# Designing a minibinder against a MoaD/ThiS family protein

The starting design is an 86-residue minibinder that lays two helices across its target, a MoaD/ThiS family protein from Bacillota. All structures and binding outcomes here are computed predictions, not measurements.

Target sequence: MNITVKLYSVFRLEYDNYNSYNGEKGLKVDLDRNSTILDLLRMLKIDPQRVSLVRVNERIVKDYNSILSSGDTIELFPFFGGG

Starting design: SLEEDIEDIRELLENAAKEVVEELEEVREKLEKGDLEEAKKMLRDAFNEAEEYIENIVEPFSNVPISPEELRNVFMSLVKEELRKQ

Modelled complex:
Amino acid sequence: MNITVKLYSVFRLEYDNYNSYNGEKGLKVDLDRNSTILDLLRMLKIDPQRVSLVRVNERIVKDYNSILSSGDTIELFPFFGGG
Amino acid sequence: SLEEDIEDIRELLENAAKEVVEELEEVREKLEKGDLEEAKKMLRDAFNEAEEYIENIVEPFSNVPISPEELRNVFMSLVKEELRKQ
């Protein structure tokens, strides 16, 4: 399944150091079906403890075991002190 | 909606305020040891980092009519609230 990931603050800077990040369009990511937010973080090599807030389709989701759907837009906001 | 975005900003600011309060505990330890100049630097750095972070994370909320000064005031109020919970 294909999703869009938007990285903010230090997450964007860390990603942009190694790859081109397309700002407001976000990053296209392919995940296996039934992948969760936690699976996405694992793929992106983002420690879940560094994440302050996750939005899925502009709504906060706090349960990282939530299953993602194709076409979802995921926004990842870091903590500032750990990142 | 505007109301949902305001609540999302508030939660991000609350999380940042909790981080600052944790850093202030280290500042307190430096003060107790008499490391005054180091404590001042840590305090200044913690708030400068928080301010920069706040400016960067409001990007997706461009339709919310809140000034940087208003954001700073809300943030400082949240820091004070977190300190009272100690």
């Amino acid at each position: 399944m294909n999703i869009t990931v938007k990285l903010y603050s230090v997450f964007r800077l860390e990603y942009d150091n190694y790859n081109s990040y397309n700002g407001e369009k976000g990053l296209k990511v392919d995940l296996d079906r039934n992948s969760t937010i936690l699976d996405l973080l694992r793929m992106l090599k983002i420690d879940p403890q560094r994440v302050s807030l996750v939005r899925v389709n502009e709504r906060i989701v706090k349960d990282y075991n939530s299953i993602l759907s194709s076409g979802d837009t995921i926004e990842l906001f870091p903590f500032f002190g750990g990142g | 909606s505007l109301e949902e975005d305001i609540e999302d900003i508030r939660e991000l600011l609350e999380n940042a305020a909790k981080e600052v309060v944790e850093e202030l505990e280290e500042v307190r330890e430096k003060l107790e040891k008499g490391d005054l100049e180091e404590a001042k630097k840590m305090l200044r750095d913690a708030f400068n980092e928080a301010e920069e972070y706040i400016e960067n994370i409001v990007e997706p909320f461009s339709n919310v009519p809140i000034s940087p000064e208003e954001l700073r005031n809300v943030f400082m109020s949240l820091v004070k609230e977190e300190l009272r919970k100690q």

On binder helix 1, Asp5 and Asp8 form salt bridges with target Arg55, and Leu12 rests against target Leu53 and Phe77. Further along, binder Asn15 hydrogen-bonds to target Ser52, and binder Glu19 to the backbone of target Phe80 and Gly81. Both helices gather around target Phe80, in a loop near the C terminus, while helix 2 also reaches target Tyr8, Ser9 and Arg12.

Each variant is built on and compared with the current lead, initially the starting design.

## 1. L12Y, N15L and E59R

If L12Y, N15L and E59R are made, the binder is predicted to bind worse. No reliable pose emerges, so only the old contacts offer clues. Tyrosine may crowd the space beside target Leu53 and Phe77, leucine cannot keep the hydrogen bonds to target Ser52, and arginine puts a positive charge where glutamate paired with target Arg12.

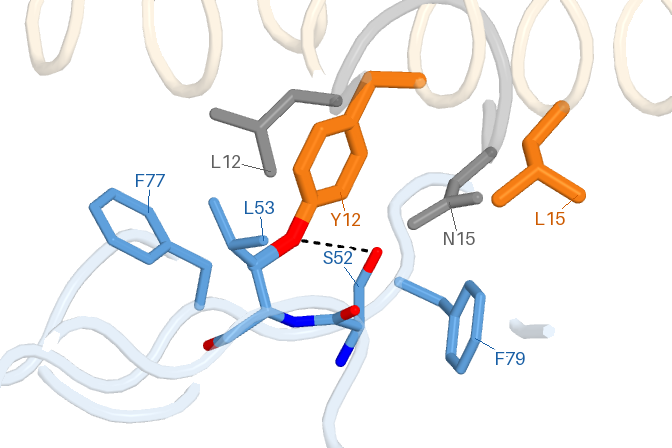
L12Y and N15L near target Ser52, Leu53, Phe77 and Phe79, with old side chains gray, new ones orange and target residues blue. Dashes in these pictures mark polar contacts in a single prediction; the discussion ignores those that don't recur across predictions.

## 2. Y53D and E59Y

Together, Y53D and E59Y hurt predicted binding badly. In the current lead, binder Tyr53 lies against target Ser9, Pro78 and Phe80 and hydrogen-bonds to the Pro78 backbone. The variant's placement is uncertain, but a short, charged aspartate probably suits this largely nonpolar spot poorly. E59Y also removes the charge that pairs with target Arg12.

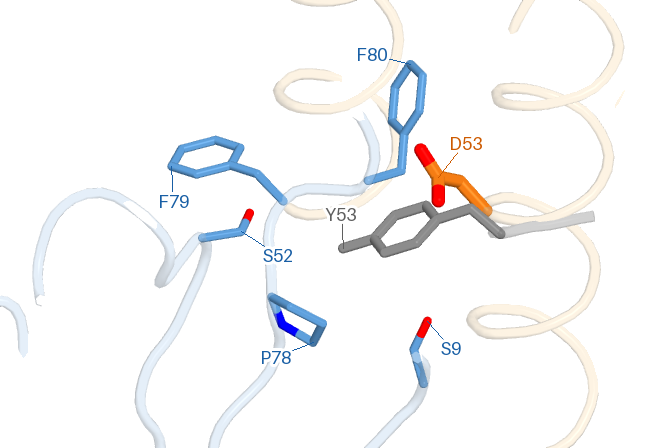
Y53D, overlaid on the earlier design's pose, near target Ser9, Pro78 and Phe80.

## 3. D8T, N48D and N56H

A variant with D8T, N48D and N56H is predicted to come out far ahead of the current lead. Binder Asp8 had a salt bridge to target Arg55 and touched Ile60; Thr8 hydrogen-bonds to that arginine and packs against it and target Leu53 and Phe77. Threonine's hydroxyl and methyl groups seem well matched to this mixed surface.

Helix 1 also gains contacts with target Glu58 and Ile60, while helix 2 loses some packing. Binder Asp48 and His56 make no lasting contact, though their share of the gain cannot be separated out. All three changes carry forward.

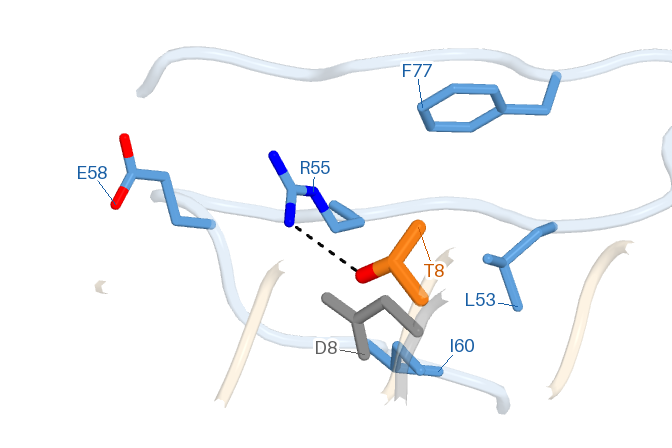
D8T beside target Leu53, Arg55, Ile60 and Phe77.

## 4. N15S, E19G and V20A

The N15S, E19G and V20A variant shows poorer predicted binding. Binder Ser15 keeps the hydrogen bond to the side chain of target Ser52 but not to its backbone. Binder Gly19 loses glutamate's bonds to the target loop, and both it and Ala20 only graze target Phe80. The smaller residues probably leave that loop less supported.

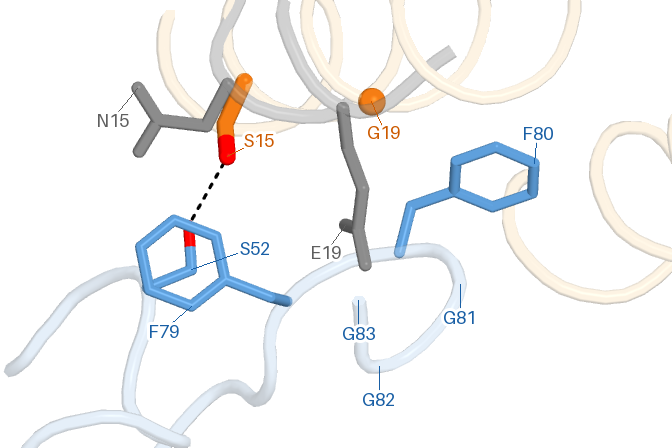
E19G and N15S with target Ser52, Phe79, Phe80 and Gly81.

## 5. D5E and E22R

For D5E with E22R, the computed effect on binding is negative. Binder Glu5 keeps aspartate's charge, yet its salt bridge to target Arg55 fades to a marginal contact. The helix's first turn also loses bonds to target Glu58 and Arg59, suggesting a less secure seating. Binder position 22 stays clear of the target with either residue.

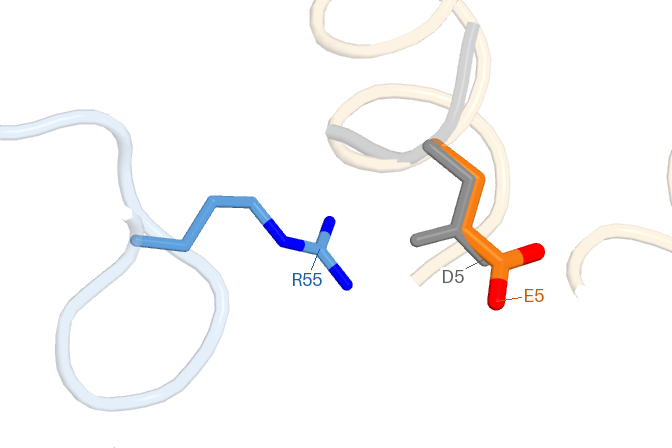
D5E next to target Arg55.

## 6. D5E, E19G and E52L

What D5E, E19G and E52L produce is much weaker predicted binding. Here binder Glu5 keeps the salt bridge to target Arg55, although binder Thr8 loses its hydrogen bond there. Binder Gly19 gives up the packing and backbone bonds around target Phe80, a plausible cost. Binder position 52 has no stable contact before or after.

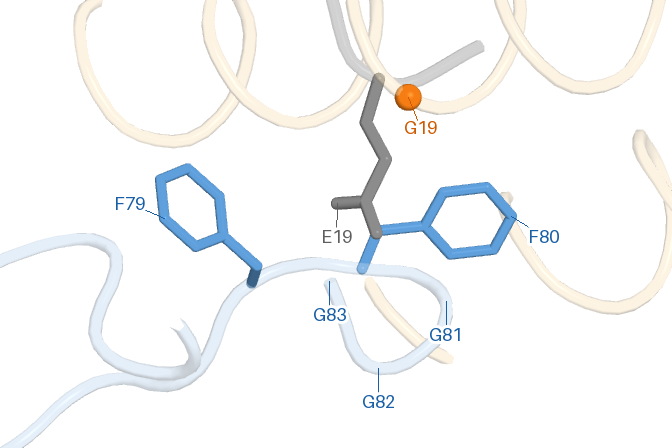
E19G beside the target stretch from Phe79 to Gly83.

## 7. D5A, E19G and D48N

With D5A, E19G and D48N, the binder is expected to bind worse. Helix 1 loses two polar anchors: Ala5 cannot form a salt bridge with target Arg55, and Gly19 has no side chain to reach the backbone of target Phe80 and Gly81. Regained packing by binder Tyr53 and Phe61 apparently fails to compensate. Binder position 48 remains outside the interface.

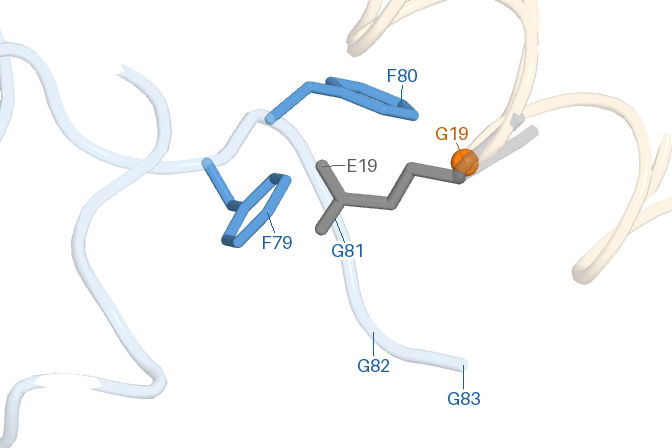
E19G with target Phe79, Phe80 and Gly81.

## 8. T8D and A16F

The T8D and A16F changes sharply reduce predicted binding, and the complex cannot be modelled with confidence. T8D undoes the threonine that packed against target Leu53, Arg55 and Phe77. A16F puts a large ring where a methyl group met target Phe80, which may leave too little room. Either could be responsible.

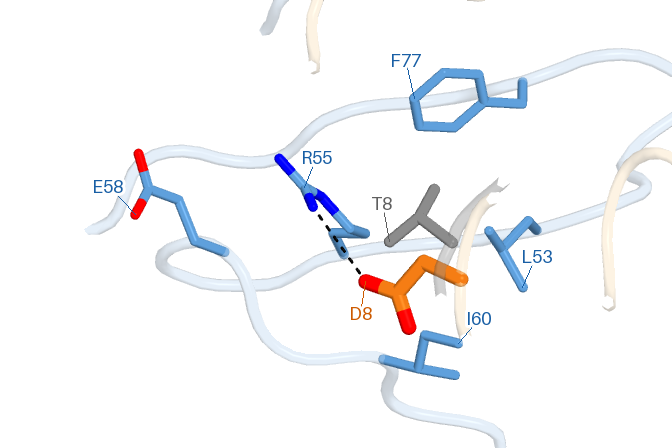
T8D among target Leu53, Arg55, Ile60 and Phe77.

## 9. L12V, A16P and E23K

If L12V, A16P and E23K are tested, they are expected to fall far behind the current lead. The shorter binder Val12 reaches target Phe77 but no longer Leu53. Binder Pro16 still meets target Phe80, but proline tends to distort a helix, which may explain why neighboring Asn15 leaves target Ser52 for Phe80. Binder position 23 loses only a faint contact with the target loop.

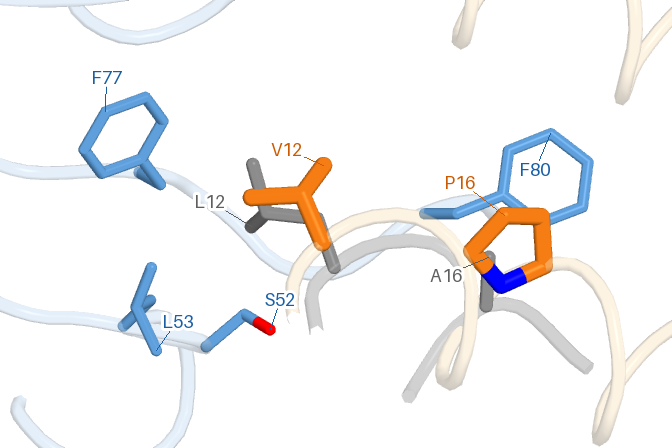
L12V and A16P with target Ser52, Leu53, Phe77 and Phe80.

## 10. E7F, E49L and F61M

The E7F, E49L and F61M variant shows much poorer modelled binding. Binder Leu49 broadens its packing from target Phe80 alone to include Pro78 and Phe79. However, binder Phe7 loses the contact with target Ile60, and binder Met61, in the loop after helix 2, loses the contact with target Phe77. Those losses may outweigh the added nonpolar packing.

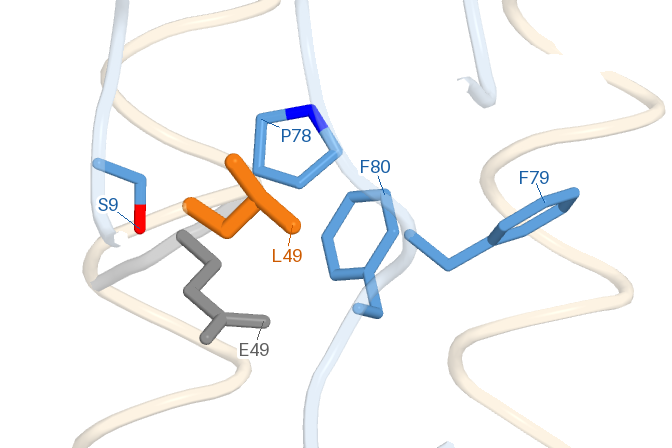
E49L near target Pro78, Phe79 and Phe80, with the old binder overlaid on the new pose.

## 11. E19W, E49L and Y53D

Computed against the current lead, E19W, E49L and Y53D are strongly negative for binding. All three replace binder residues touching target Phe80, and no dependable pose results. Tryptophan cannot accept hydrogen bonds as glutamate's side chain does, and aspartate lacks tyrosine's ring and hydroxyl, so the cradle for the target loop is probably disrupted.

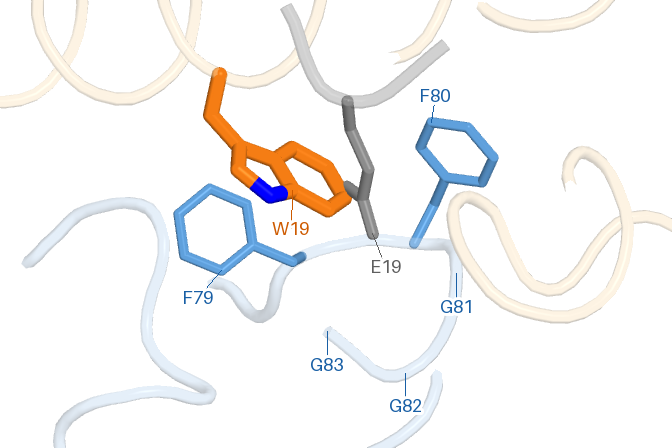
E19W, overlaid on the earlier design's pose, beside target Phe79, Phe80 and Gly81.

## 12. E4L and L12M

E4L and L12M yield much weaker predicted binding. E4L removes the binder's salt bridge to target Arg59, along with a like-charge approach to Glu58. L12M puts a more flexible chain where leucine fitted against target Leu53 and Phe77. With the variant's pose uncertain, the contacts do not explain so large a drop.

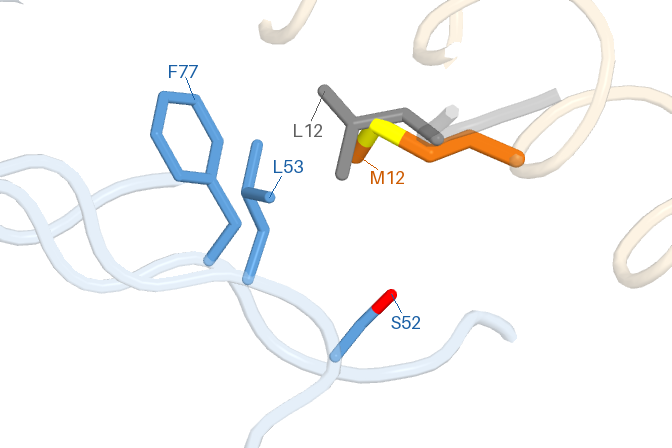
L12M near target Ser52, Leu53 and Phe77.

## 13. E11M, E19G and Y53L

If E11M, E19G and Y53L are made, predicted binding gets worse. Binder Met11 keeps packing against target Leu53 and Ile60 but forfeits the salt bridge to Lys62. Binder Gly19 leaves the target altogether, and binder Leu53 touches target Phe80 without tyrosine's hydrogen bond to Pro78. Other packing around that phenylalanine thins, and new bonds to the backbone of target Gly82 seem insufficient to replace it.

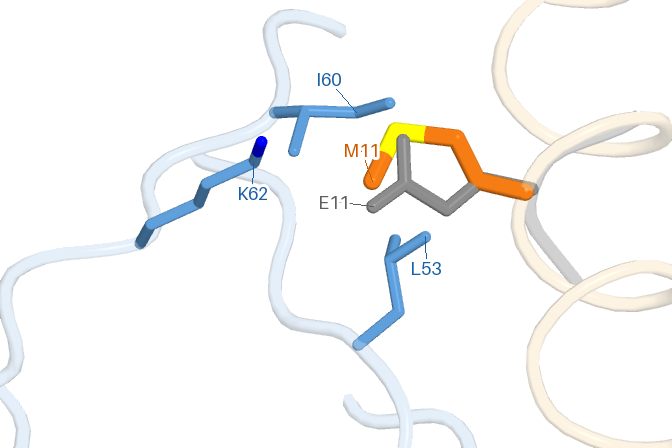
E11M beside target Leu53, Ile60 and Lys62.

## 14. D5Q and A46V

The D5Q and A46V changes hurt computed binding. Neutral binder Gln5 only brushes target Arg55, where aspartate formed a salt bridge, and binder Ser1 loses its backbone hydrogen bond to target Glu58. Binder position 46 hardly reaches target Phe80 with either residue, so the lost polar contacts are the likelier cause.

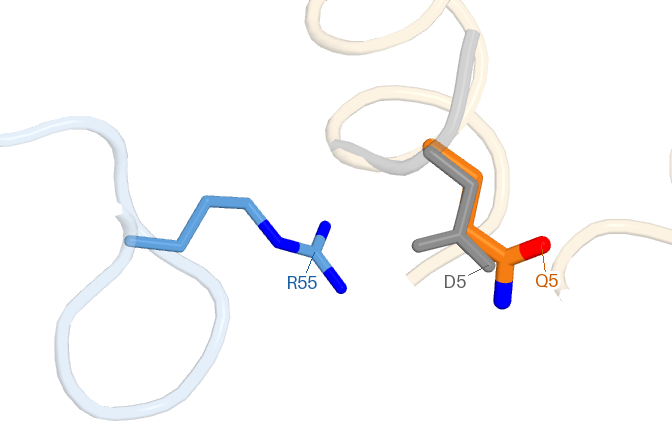
D5Q next to target Arg55.

## 15. E4Y, E7L and A46I

E4Y, E7L and A46I together are predicted to come out ahead of the current lead. Binder Tyr4 lies against target Glu58 and Arg59, giving up the salt bridge to the arginine but perhaps relieving repulsion from the glutamate. Binder Leu7 touches target Ile60 less than its predecessor did, and binder Ile46 still only skims target Phe80. No single change can be credited, and all three carry forward.

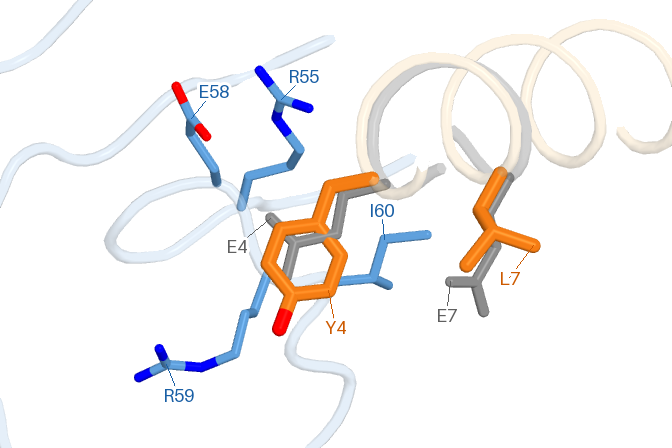
E4Y and E7L with target Arg55, Glu58, Arg59 and Ile60.

## 16. D5E, N15M and E19K

The D5E, N15M and E19K variant shows far poorer predicted binding. Binder Glu5 retains the salt bridge to target Arg55. Binder Met15 trades the hydrogen bonds to target Ser52 for packing against Phe79, while binder Lys19 touches target Phe80 without bonding to the loop backbone. Neither substitute reproduces the old hydrogen bonding, which probably contributes to the loss.

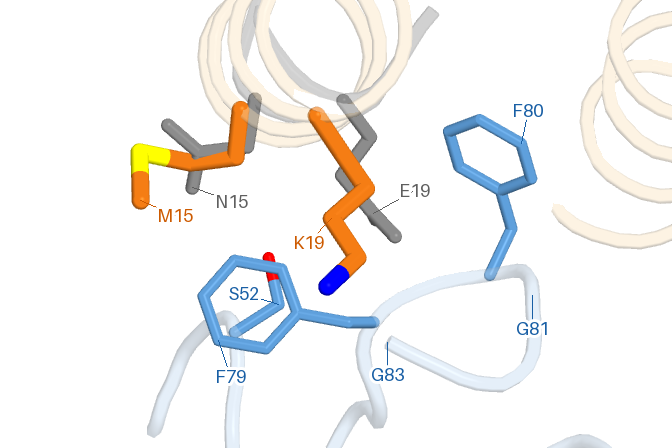
E19K and N15M near target Ser52, Phe79, Phe80 and Gly81.

## 17. Y4E, E11M and E19G

For Y4E, E11M and E19G, the computed outcome is negative for binding. Binder Glu4 recovers its salt bridge to target Arg59 in place of tyrosine's packing, while binder Met11 loses the one to target Lys62. Binder Gly19 again lets go of the loop, and Ala16 slips away from target Phe80. The restored charge pair apparently cannot cover these losses.

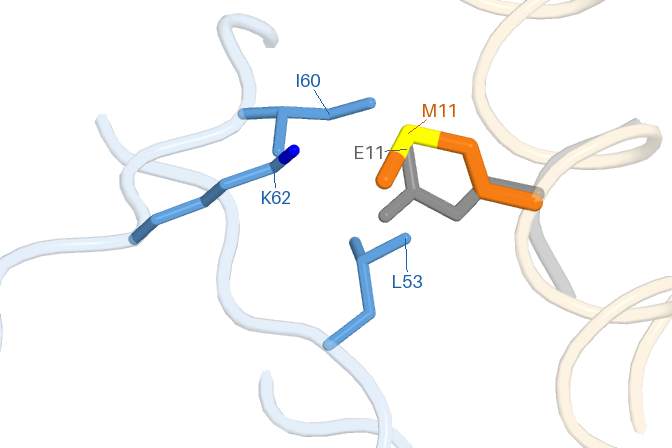
E11M with target Leu53, Ile60 and Lys62.

## 18. E52L and P60A

What E52L and P60A produce is tighter predicted binding, and both are kept. The pose shifts, and binder Leu52 meets target Ser9 and Leu13, where glutamate had no lasting contact. Binder Ala60 keeps proline's contact with target Tyr8, adds Phe77, and hydrogen-bonds through its backbone to target Arg55. Helix 1 gives up some contacts with target Arg55, Glu58 and Arg59.

Binder Leu52 found no steady partner in variant 6, so removing the proline may let helix 2 settle where the leucine becomes useful. Neither change is tested alone.

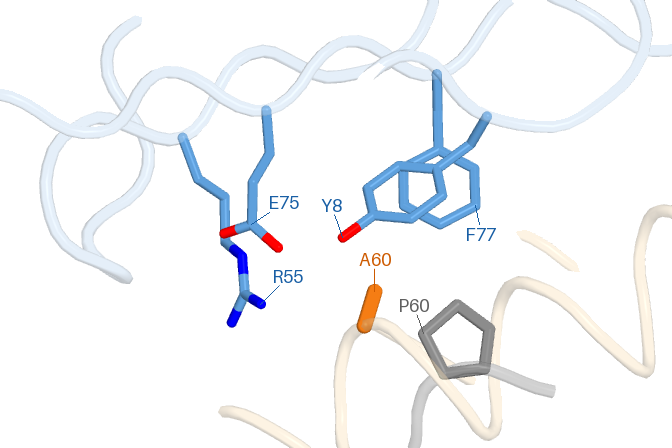
P60A beside target Tyr8, Arg55, Glu75 and Phe77.

## The final design

Variant 18 is the best overall, with far better predicted binding than the start and a confidently modelled interface. It carries E4Y, E7L, D8T, A46I, N48D, E52L, N56H and P60A.

Final sequence: SLEYDILTIRELLENAAKEVVEELEEVREKLEKGDLEEAKKMLRDIFDEAELYIEHIVEAFSNVPISPEELRNVFMSLVKEELRKQ

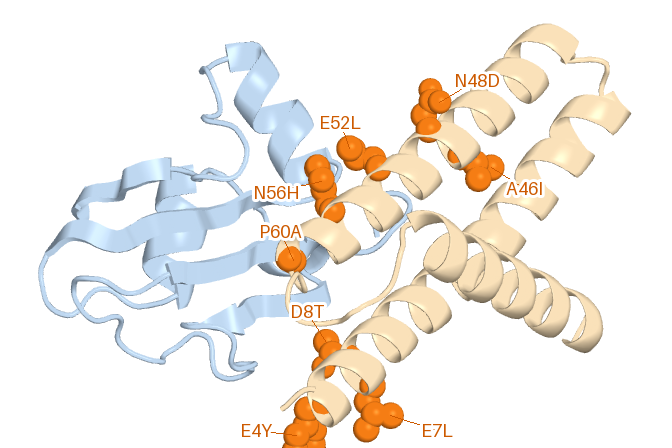
The whole final complex, with the target pale blue, the binder pale orange and side chains that differ from the start as orange spheres.

## What this target wants from a binder

Because every variant combines changes, preferences at single positions are inferences. The predictions favor enclosing target Phe80 with small nonpolar residues (binder Ala16, Val20 and Ala50) and the longer binder Glu19, Glu49 and Tyr53. The last two also hydrogen-bond to the target loop's backbone. Every variant replacing binder Glu19 or Tyr53 falls behind.

Along the target's strands, the predictions favor binder Asp5 opposite target Arg55, binder Thr8 and Leu12 against target Leu53, and nonpolar binder Ile57, Ala60 and Phe61 against target Phe77. In the final pose, helix 2 adds Leu52 against target Ser9 and Leu13, while its His56 and Glu59 provide a hydrogen bond and a salt bridge to target Arg12.

The predictions disfavor variants with a ring or proline at binder position 16, aspartate at 53, or substitutes for Asp5 and Leu12, even conservative ones. Variants replacing binder Glu11 or Asn15 also fare worse, although neither residue is among the final pose's contacts. Overall, they favor adding packing at the edges of the interface while preserving the residues around target Phe77 and Phe80.